User: What surface of the target does this antibody Fv cover?

Target, thioredoxin from Fusicatenibacter: MVEKILDTEIEEKVLKADHPVILDFWNQGCGPCQALGPVLEELSEEEKDIKFYSIRIDEGKEAVKRFRVMAAPTLLFIKGGTVKKKTIGFRSKESIAAVIEEQLRA

Starting Fv: VH: EVQLQQSGAELVRPGASVKLSCTASGFTFTDYYIHWVKQRPEQGLEWIGRIDPLLGDTRYAPKFQDKATITADTSSNTAYLQLSSLTSEDTAVYYCTRDNEGTPIGMGYWGQGTTLTVSS VL: DIQMTQTTSSLSASLGDRVTISCRASQDIEGNLNWYQQKPDGTVKLLIYYASYLNSGVPSRFSGSGSGTDYSLTISNLEQEDIATYFCQQYDGDSSTFGGGTKLEIK

Structure prediction before any mutation:
């Protein structure tokens, strides 16, 4: 399940997490964001050691600033409090799974 | 209103360098990538590269890696494209662009273009 | 490096026609494809992003489709103002490649 989080939750749930995190920045009216949502939900059920969060860009302005999010959708692949990879735009399940193996499992 | 105002036309000799400018207004300059795009007469668009104006990070198309240098000055909200070792192949119109608002992906805002002519 | 190919460099059509412009990528770009309109005076507009979504203010007679390596722009009910050159672009937010353009004329 992809859990919605707020700016106030980033420090504890993302930066201090002992597990890998995938963070989805999205906005309403964003077609590629809508296409990405189901892909991330599916992956979240398969990748049980990874926590999937989402933030609406207009509700997460401090997170947007902190992570230099400049477009939607943006995925951040985070391990040990460090951003390992950022992707912009829609990505297929297979493409995201490949990034997980390369950046979050190695 | 978002505006990208580019510097005026340039006429330069082969072998010289030139620095083109793009001054932004109507938005927070450091929040968006700024791109540079080349268009030769009767030809298509070529992406040169882009800069993150806050961090100064750049990316270039391989063709332009040794030709172009993109910089930004956040105190004047101005991005620059420097072209070195000019040849007739560099004669073109050069556009600066900004990405669209944070939802859609694409270069939604374009400057008016700067014509560069390289002539002996 | 991803190459974008528009094999038709120019085409002519009549007012009211339906026109399709094709674009092919050298590899799967997962729908990260935009379409731009460049008017004869040089002004450039983003028409379509992510293969099929209309940018704000773009008439609904423009539509985009495709996936993988093959994409197209369709203009229905062609109007005089549609005289322009149309470019596809692969853009992943970090790097970009444009197609060669297709010049559209009204006969």
């Amino acid at each position: 399940m992809v859990e919605k989080i707020l700016d106030t939750e980033i420090e504890e749930k993302v930066l201090k997490a002992d597990h890998p995190v995938i963070l989805d920045f999205w906005n309403q009216g964003c077609g590629p964001c809508q296409a990405l949502g189901p892909v991330l939900e599916e992956l979240s059920e398969e990748e049980k050691d990874i926590k999937f969060y989402s933030i609406r860009i207009d509700e997460g302005k401090e997170a947007v600033k902190r992570f230099r999010v400049m477009a939607a959708p943006t995925l951040l692949f985070i391990k040990g409090g460090t951003v390992k990879k950022k992707t912009i735009g829609f990505r297929s399940k297979e493409s995201i799974a490949a990034v997980i193996e390369e950046q979050l499992r190695a | 209103e978002v505006q990208l105002q580019q510097s005026g036309a340039e006429l330069v000799r082969p072998g010289a360098s030139v620095k083109l400018s793009c001054t932004a207004s109507g938005f927070t300059f450091t929040d968006y990538y700024i791109h540079w795009v080349k268009q030769r007469p009767e030809q298509g668009l070529e992406w040169i590269g882009r800069i993150d104006p806050l961090l100064g990070d750049t990316r270039y198309a391989p063709k332009f890696q040794d030709k172009a240098t993109i910089t930004a000055d956040t105190s004047s909200n101005t991005a620059y494209l420097q072209l070195s070792s000019l040849t007739s192949e560099d004669t073109a119109v050069y556009y600066c662009t900004r990405d669209n608002e944070g939802t859609p992906i694409g270069m939604g805002y374009w400057g008016q273009g700067t014509t560069l002519t390289v002539s002996s | 490096d991803i190459q974008m190919t528009q094999t038709t460099s120019s085409l002519s059509a009549s007012l009211g026609d339906r026109v399709t412009i094709s674009c092919r990528a050298s590899q799967d770009i997962e729908g990260n494809l935009n379409w731009y309109q460049q008017k004869p005076d040089g002004t450039v507009k983003l028409l379509i992003y992510y293969a099929s979504y209309l940018n704000s203010g773009v008439p609904s007679r423009f539509s985009g489709s495709g996936s993988g390596t093959d994409y197209s722009l369709t203009i229905s009910n062609l109007e005089q103002e549609d005289i322009a050159t149309y470019f596809c672009q692969q853009y992943d937010g970090d790097s970009s490649t444009f197609g060669g353009g297709t010049k559209l004329e009204i006969k």

Reply: It covers mostly loops: the Cys30-Gly31-Pro32 stretch, the segment around Arg68 and Met70, and the run from strand residue Ile88 to Ser92. All structures and outcomes here are computed predictions, and real binding may differ. Antibody residues are labelled VH or VL and numbered sequentially along each chain; unlabelled residues belong to the target.

User: What happens with VH Gly102→Lys + VH Ile105→Pro?

Reply: In CDR-H3, the glycine grazes Ala72 and the isoleucine rests against Ile88. The pair gives a better predicted binder and becomes the baseline. The lysine makes a backbone hydrogen bond to Asn27 and lies against Ile57 and Met70, while the proline meets Ala71 and Ile88. Wider coverage probably helps, though neither swap can be credited alone.

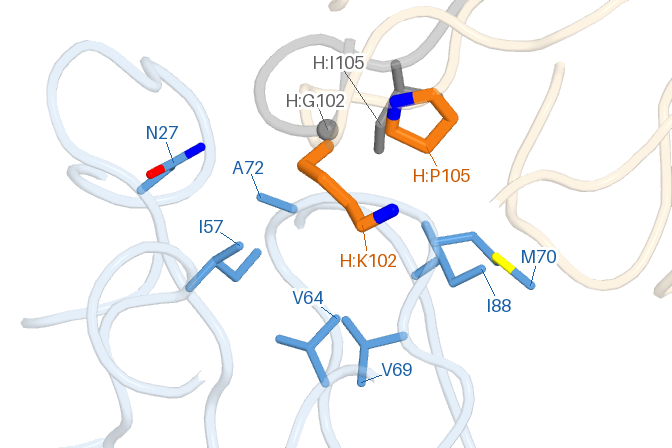
VH Gly102→Lys + VH Ile105→Pro, with old side chains gray, new ones orange, and target residues, including Asn27, Ile57, Met70 and Ile88, blue. Throughout, dashed lines are the polar contacts of just the one model drawn; a bond that most other predictions lack is treated as absent in the text.

User: And VH Thr103→Ser?

Reply: This CDR-H3 threonine shares a backbone-to-backbone hydrogen bond with Ala72. Predicted binding is about the same, so the baseline stays. Serine keeps that bond, which plausibly has no need of threonine's methyl group. A new salt bridge from VL Asp92 to Arg91 brings no evident benefit.

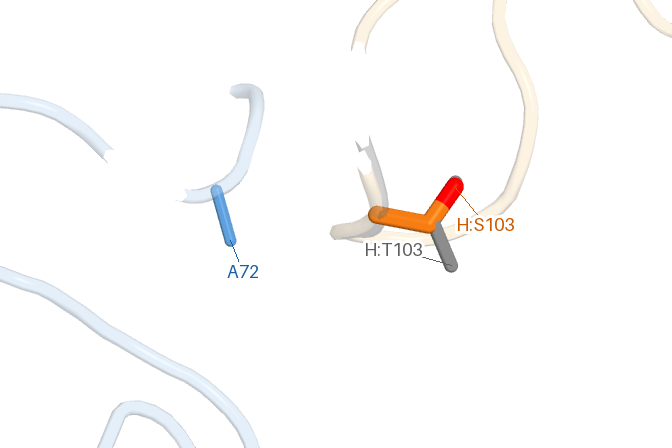
VH Thr103→Ser beside Ala72.

User: What about VH Tyr33→Ser + VL Asn32→Ser?

Reply: The CDR-H1 tyrosine lies against Met70, and the CDR-L1 asparagine hydrogen-bonds to the Phe90 backbone. This variant is expected to be a much weaker binder and is dropped. VH Ser33 only brushes Met70, and VL Ser32 has no stable contact. Both serines seem too short, but their shares of the loss cannot be separated.

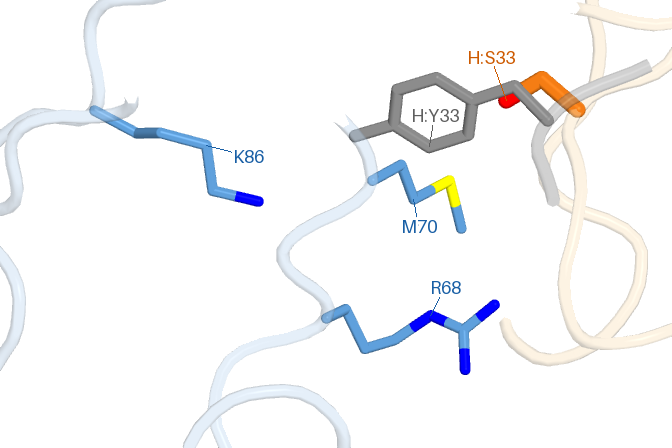
VH Tyr33→Ser with Arg68, Met70 and Lys86.

User: How does VH Leu54→Tyr fare?

Reply: The leucine, in CDR-H2, sits against Arg68. The result is a comparable predicted binder, and leucine stays. Tyrosine covers the same arginine, suggesting that either large side chain serves; a few added contacts elsewhere make little difference.

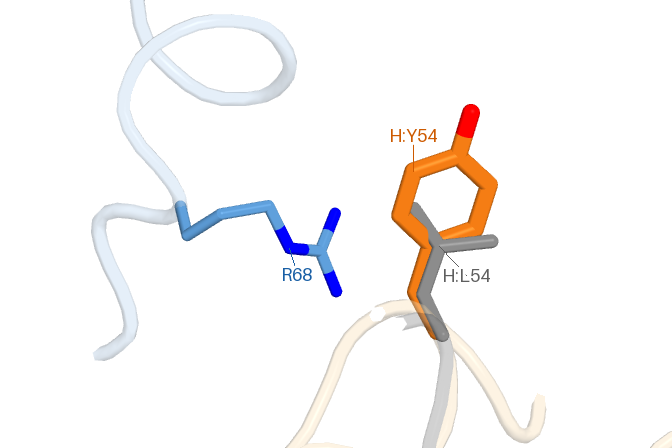
VH Leu54→Tyr beside Arg68.

User: What does VL Tyr50→Arg do?

Reply: This CDR-L2 ring contacts Pro32 and Phe90. With arginine, the Fv is a far poorer predicted binder, so the swap is discarded. Arginine reaches the same residues, so the contacts alone do not explain the drop. A positive charge may be costly against such nonpolar neighbors.

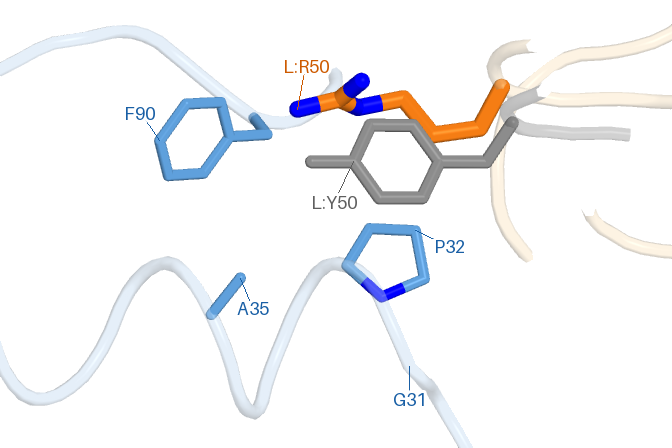
VL Tyr50→Arg with Gly31, Pro32, Ala35 and Phe90.

User: And VH Pro104→Ile?

Reply: The CDR-H3 proline leans on Cys30 and Pro32. The new design is expected to be a stronger binder and becomes the baseline. Isoleucine itself only skims Ala71, but VH Lys102 gains contact with Val64 and a hydrogen bond to the Val69 backbone, and VH Thr103 hydrogen-bonds to Asn27. Removing proline's backbone constraint may let these neighbors settle better.

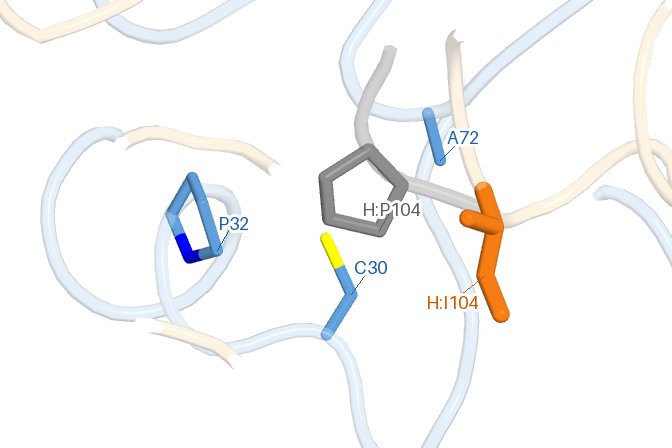
VH Pro104→Ile with Cys30, Pro32 and Ala72.

User: What comes of VH Asp52→Gly?

Reply: This CDR-H2 aspartate forms a salt bridge with Arg68. The step yields a much poorer predicted binder and is not kept. The Fv can no longer be placed reliably on the target, so its new contacts are unknown. The charge pair probably anchors this side of the interface.

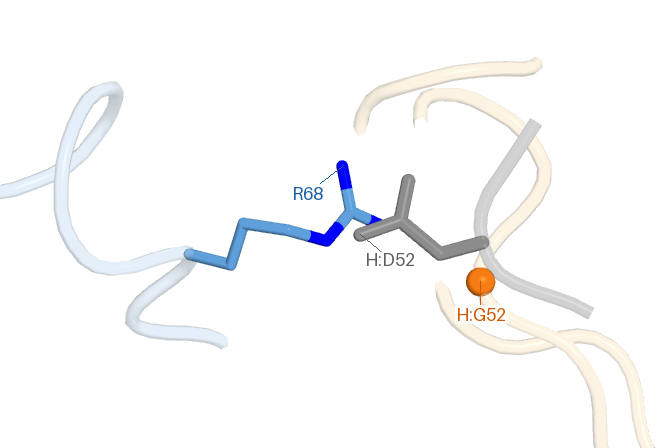
VH Asp52→Gly with Arg68.

User: How about VH Tyr33→Pro + VL Tyr53→Trp?

Reply: The VH tyrosine touches Met70, while the VL tyrosine, in CDR-L2, covers Gly31 and Pro32. A weaker binder is expected, and the baseline holds. Both replacements keep those partners, leaving the cause unclear. Proline might distort CDR-H1 or tryptophan might fit less well, but this step isolates neither.

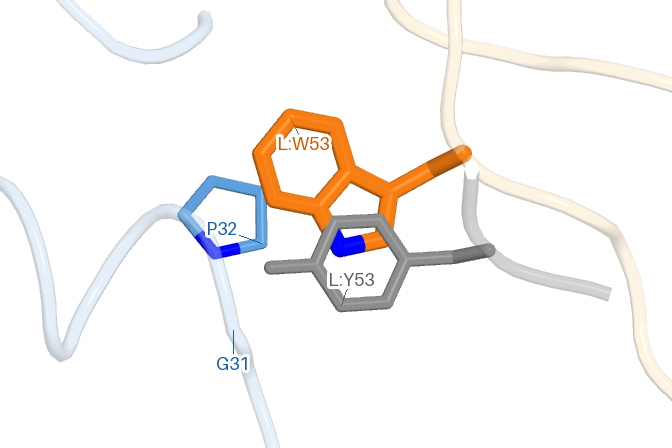
VL Tyr53→Trp beside Gly31 and Pro32.

User: What happens with VH Asp99→Lys?

Reply: The aspartate, in CDR-H3, has only a glancing contact with Met70. Reversing its charge makes a far poorer predicted binder, which is set aside. The lysine presses against Met70 and hydrogen-bonds to its backbone, but VH Lys102 loses Val64, Val69 and Met70. The new lysine may repel or displace the existing one.

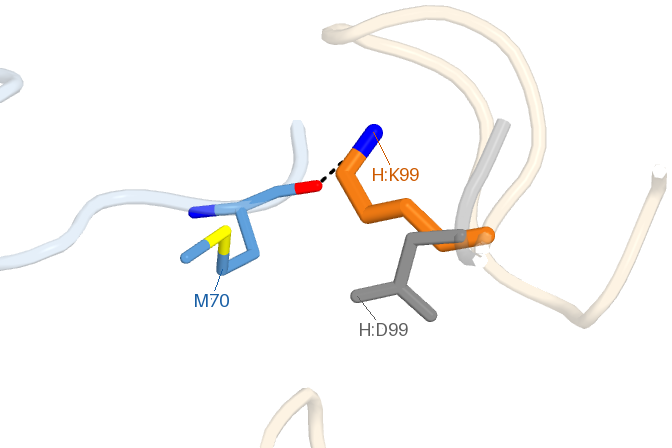
VH Asp99→Lys beside Met70.

User: And VH Glu101→Val?

Reply: This CDR-H3 glutamate also just grazes Met70. The variant is expected to be a weaker binder, so glutamate stays. Valine finds no lasting contact, VH Lys102 loses Val64 and Met70, and VH Thr103 loses its bond to Asn27. The glutamate may support the loop's shape, perhaps by balancing the adjacent lysine's charge.

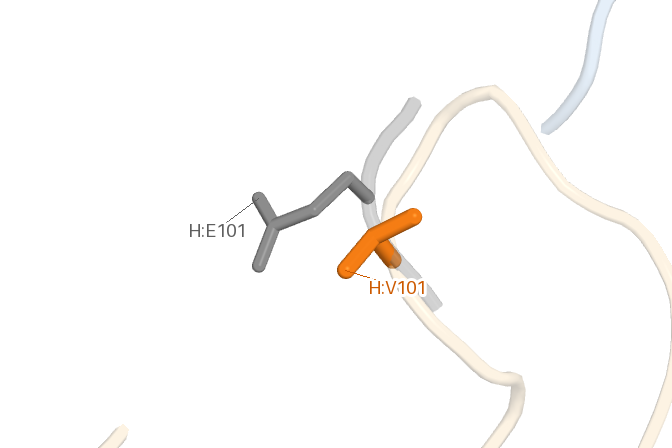
VH Glu101→Val, with no target residue near enough to be drawn.

User: What does VL Gly93→Thr do?

Reply: The CDR-L3 glycine lightly touches Ile88. Predicted binding hardly moves, and the baseline is unchanged. Threonine brushes Met70, Lys86 and Ile88, apparently fitting without burying enough surface to matter.

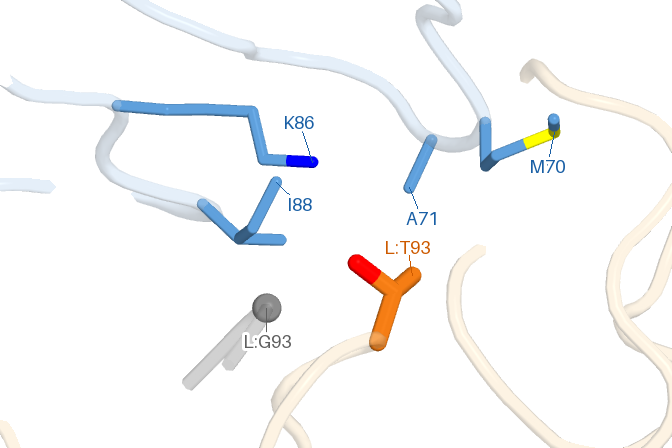
VL Gly93→Thr with Met70, Ala71, Lys86 and Ile88.

User: How does VL Tyr50→Gly fare?

Reply: In the current baseline, this tyrosine contacts Pro32, Ala72, Pro73 and Gly89, and hydrogen-bonds to the Ala72 backbone. The glycine version is a better predicted binder and becomes the baseline. Glycine scarcely reaches Pro32, and VH Lys102 loses Val64, so the contacts do not account for the gain. Given the arginine result, this spot may be crowded, tolerating a ring at some cost and a bulky charged group much less.

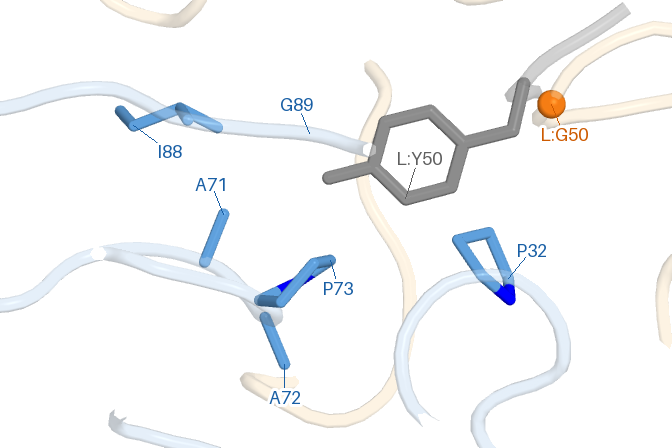
VL Tyr50→Gly with Pro32, Ala72, Pro73 and Gly89.

User: What about VH Leu55→Asp?

Reply: This CDR-H2 leucine flanks Arg68. The variant is expected to bind about equally well and is not carried forward. Aspartate makes no persistent contact, while VH Lys102 trades Asn27 and Ile57 for Val64 and a backbone bond with Ala72. The leucine's contact seems dispensable, or the CDR-H3 shift compensates.

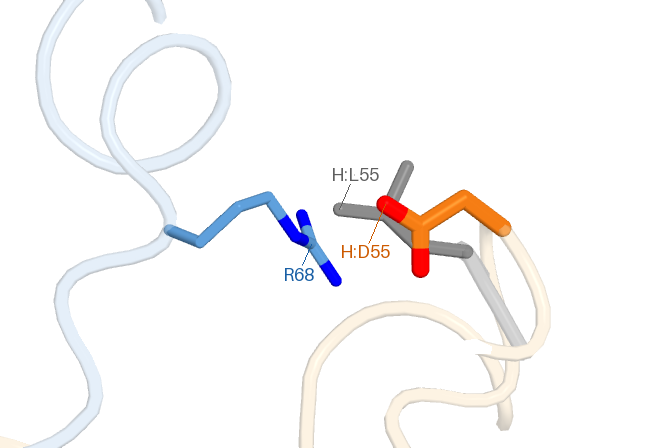
VH Leu55→Asp with Arg68.

User: And VH Asp31→Tyr + VH Thr103→Val?

Reply: The CDR-H1 aspartate skims Met70, and the threonine now rests against Gly29. Together the swaps give a poorer predicted binder, so neither is kept. Tyrosine only grazes Lys65 and Met70, valine meets Asn27 and Cys30, and VH Lys102 loses its backbone bond to Asn27. Since serine is tolerated at VH 103, a hydroxyl may matter there, but the tyrosine could equally be responsible.

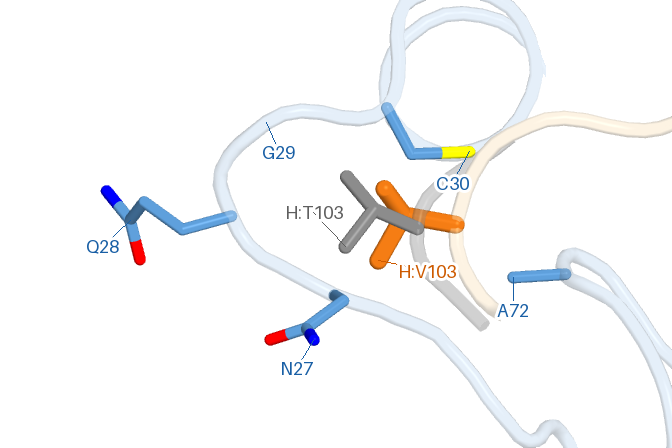
VH Thr103→Val with Asn27, Gly29, Cys30 and Ala72.

User: What comes of VH Asp99→Glu?

Reply: The aspartate still makes only marginal contact with Met70. This step gives a similar predicted binder, and aspartate stays. Glutamate touches Met70 just as lightly, while VH Lys102 gains Val64 and loses Asn27 and Met70. Set beside the lysine result, this suggests that charge matters more than exact length at VH 99.

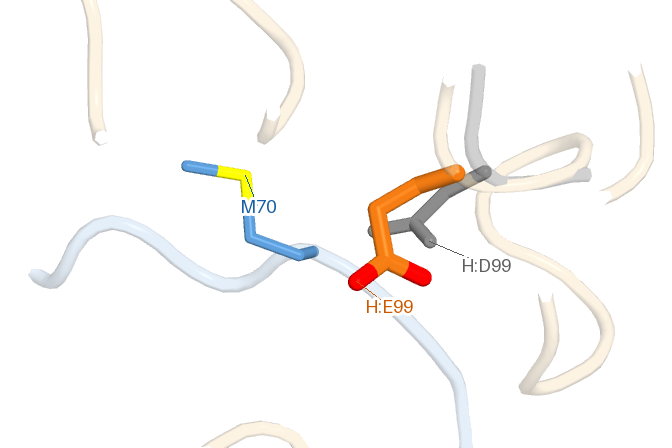
VH Asp99→Glu beside Met70.

User: Which design is best overall?

Reply: The baseline carrying VH Gly102→Lys + VH Pro104→Ile + VH Ile105→Pro + VL Tyr50→Gly. It is expected to be a much stronger binder than the starting Fv, and its interface is predicted with confidence.

Its sequence: VH: EVQLQQSGAELVRPGASVKLSCTASGFTFTDYYIHWVKQRPEQGLEWIGRIDPLLGDTRYAPKFQDKATITADTSSNTAYLQLSSLTSEDTAVYYCTRDNEKTIPGMGYWGQGTTLTVSS VL: DIQMTQTTSSLSASLGDRVTISCRASQDIEGNLNWYQQKPDGTVKLLIYGASYLNSGVPSRFSGSGSGTDYSLTISNLEQEDIATYFCQQYDGDSSTFGGGTKLEIK

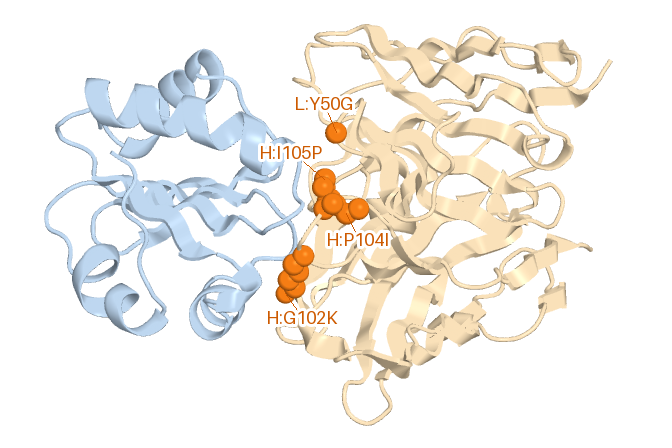
The final complex, with the target pale blue, the binder pale orange and the side chains that differ from the start as orange spheres.

User: What does this target want from a binder?

Reply: The predictions favor an acidic partner for Arg68 at VH 52, with leucine or tyrosine alongside at VH 54. They favor keeping VH Tyr33 against Met70, VL Asn32 bonded to the Phe90 backbone and VL Tyr53 over Gly31 and Pro32, although that evidence comes from paired swaps. VL Glu30 contacts Arg91 and hydrogen-bonds to Ser92 and Ser95, but its importance is untested.

In CDR-H3, the favored arrangement has VH Lys102 reaching Asn27, Ile57, Val69 and Met70, followed by a small hydroxyl-bearing residue, isoleucine and proline. Acidic side chains suit VH 99 and VH 101 despite hardly touching the target, and glycine is preferred at VL 50.

The predictions argue against removing the Arg68 salt bridge, placing a positive charge at VH 99 or VL 50, putting valine at VH 101, or shrinking VH Tyr33 and VL Asn32 together.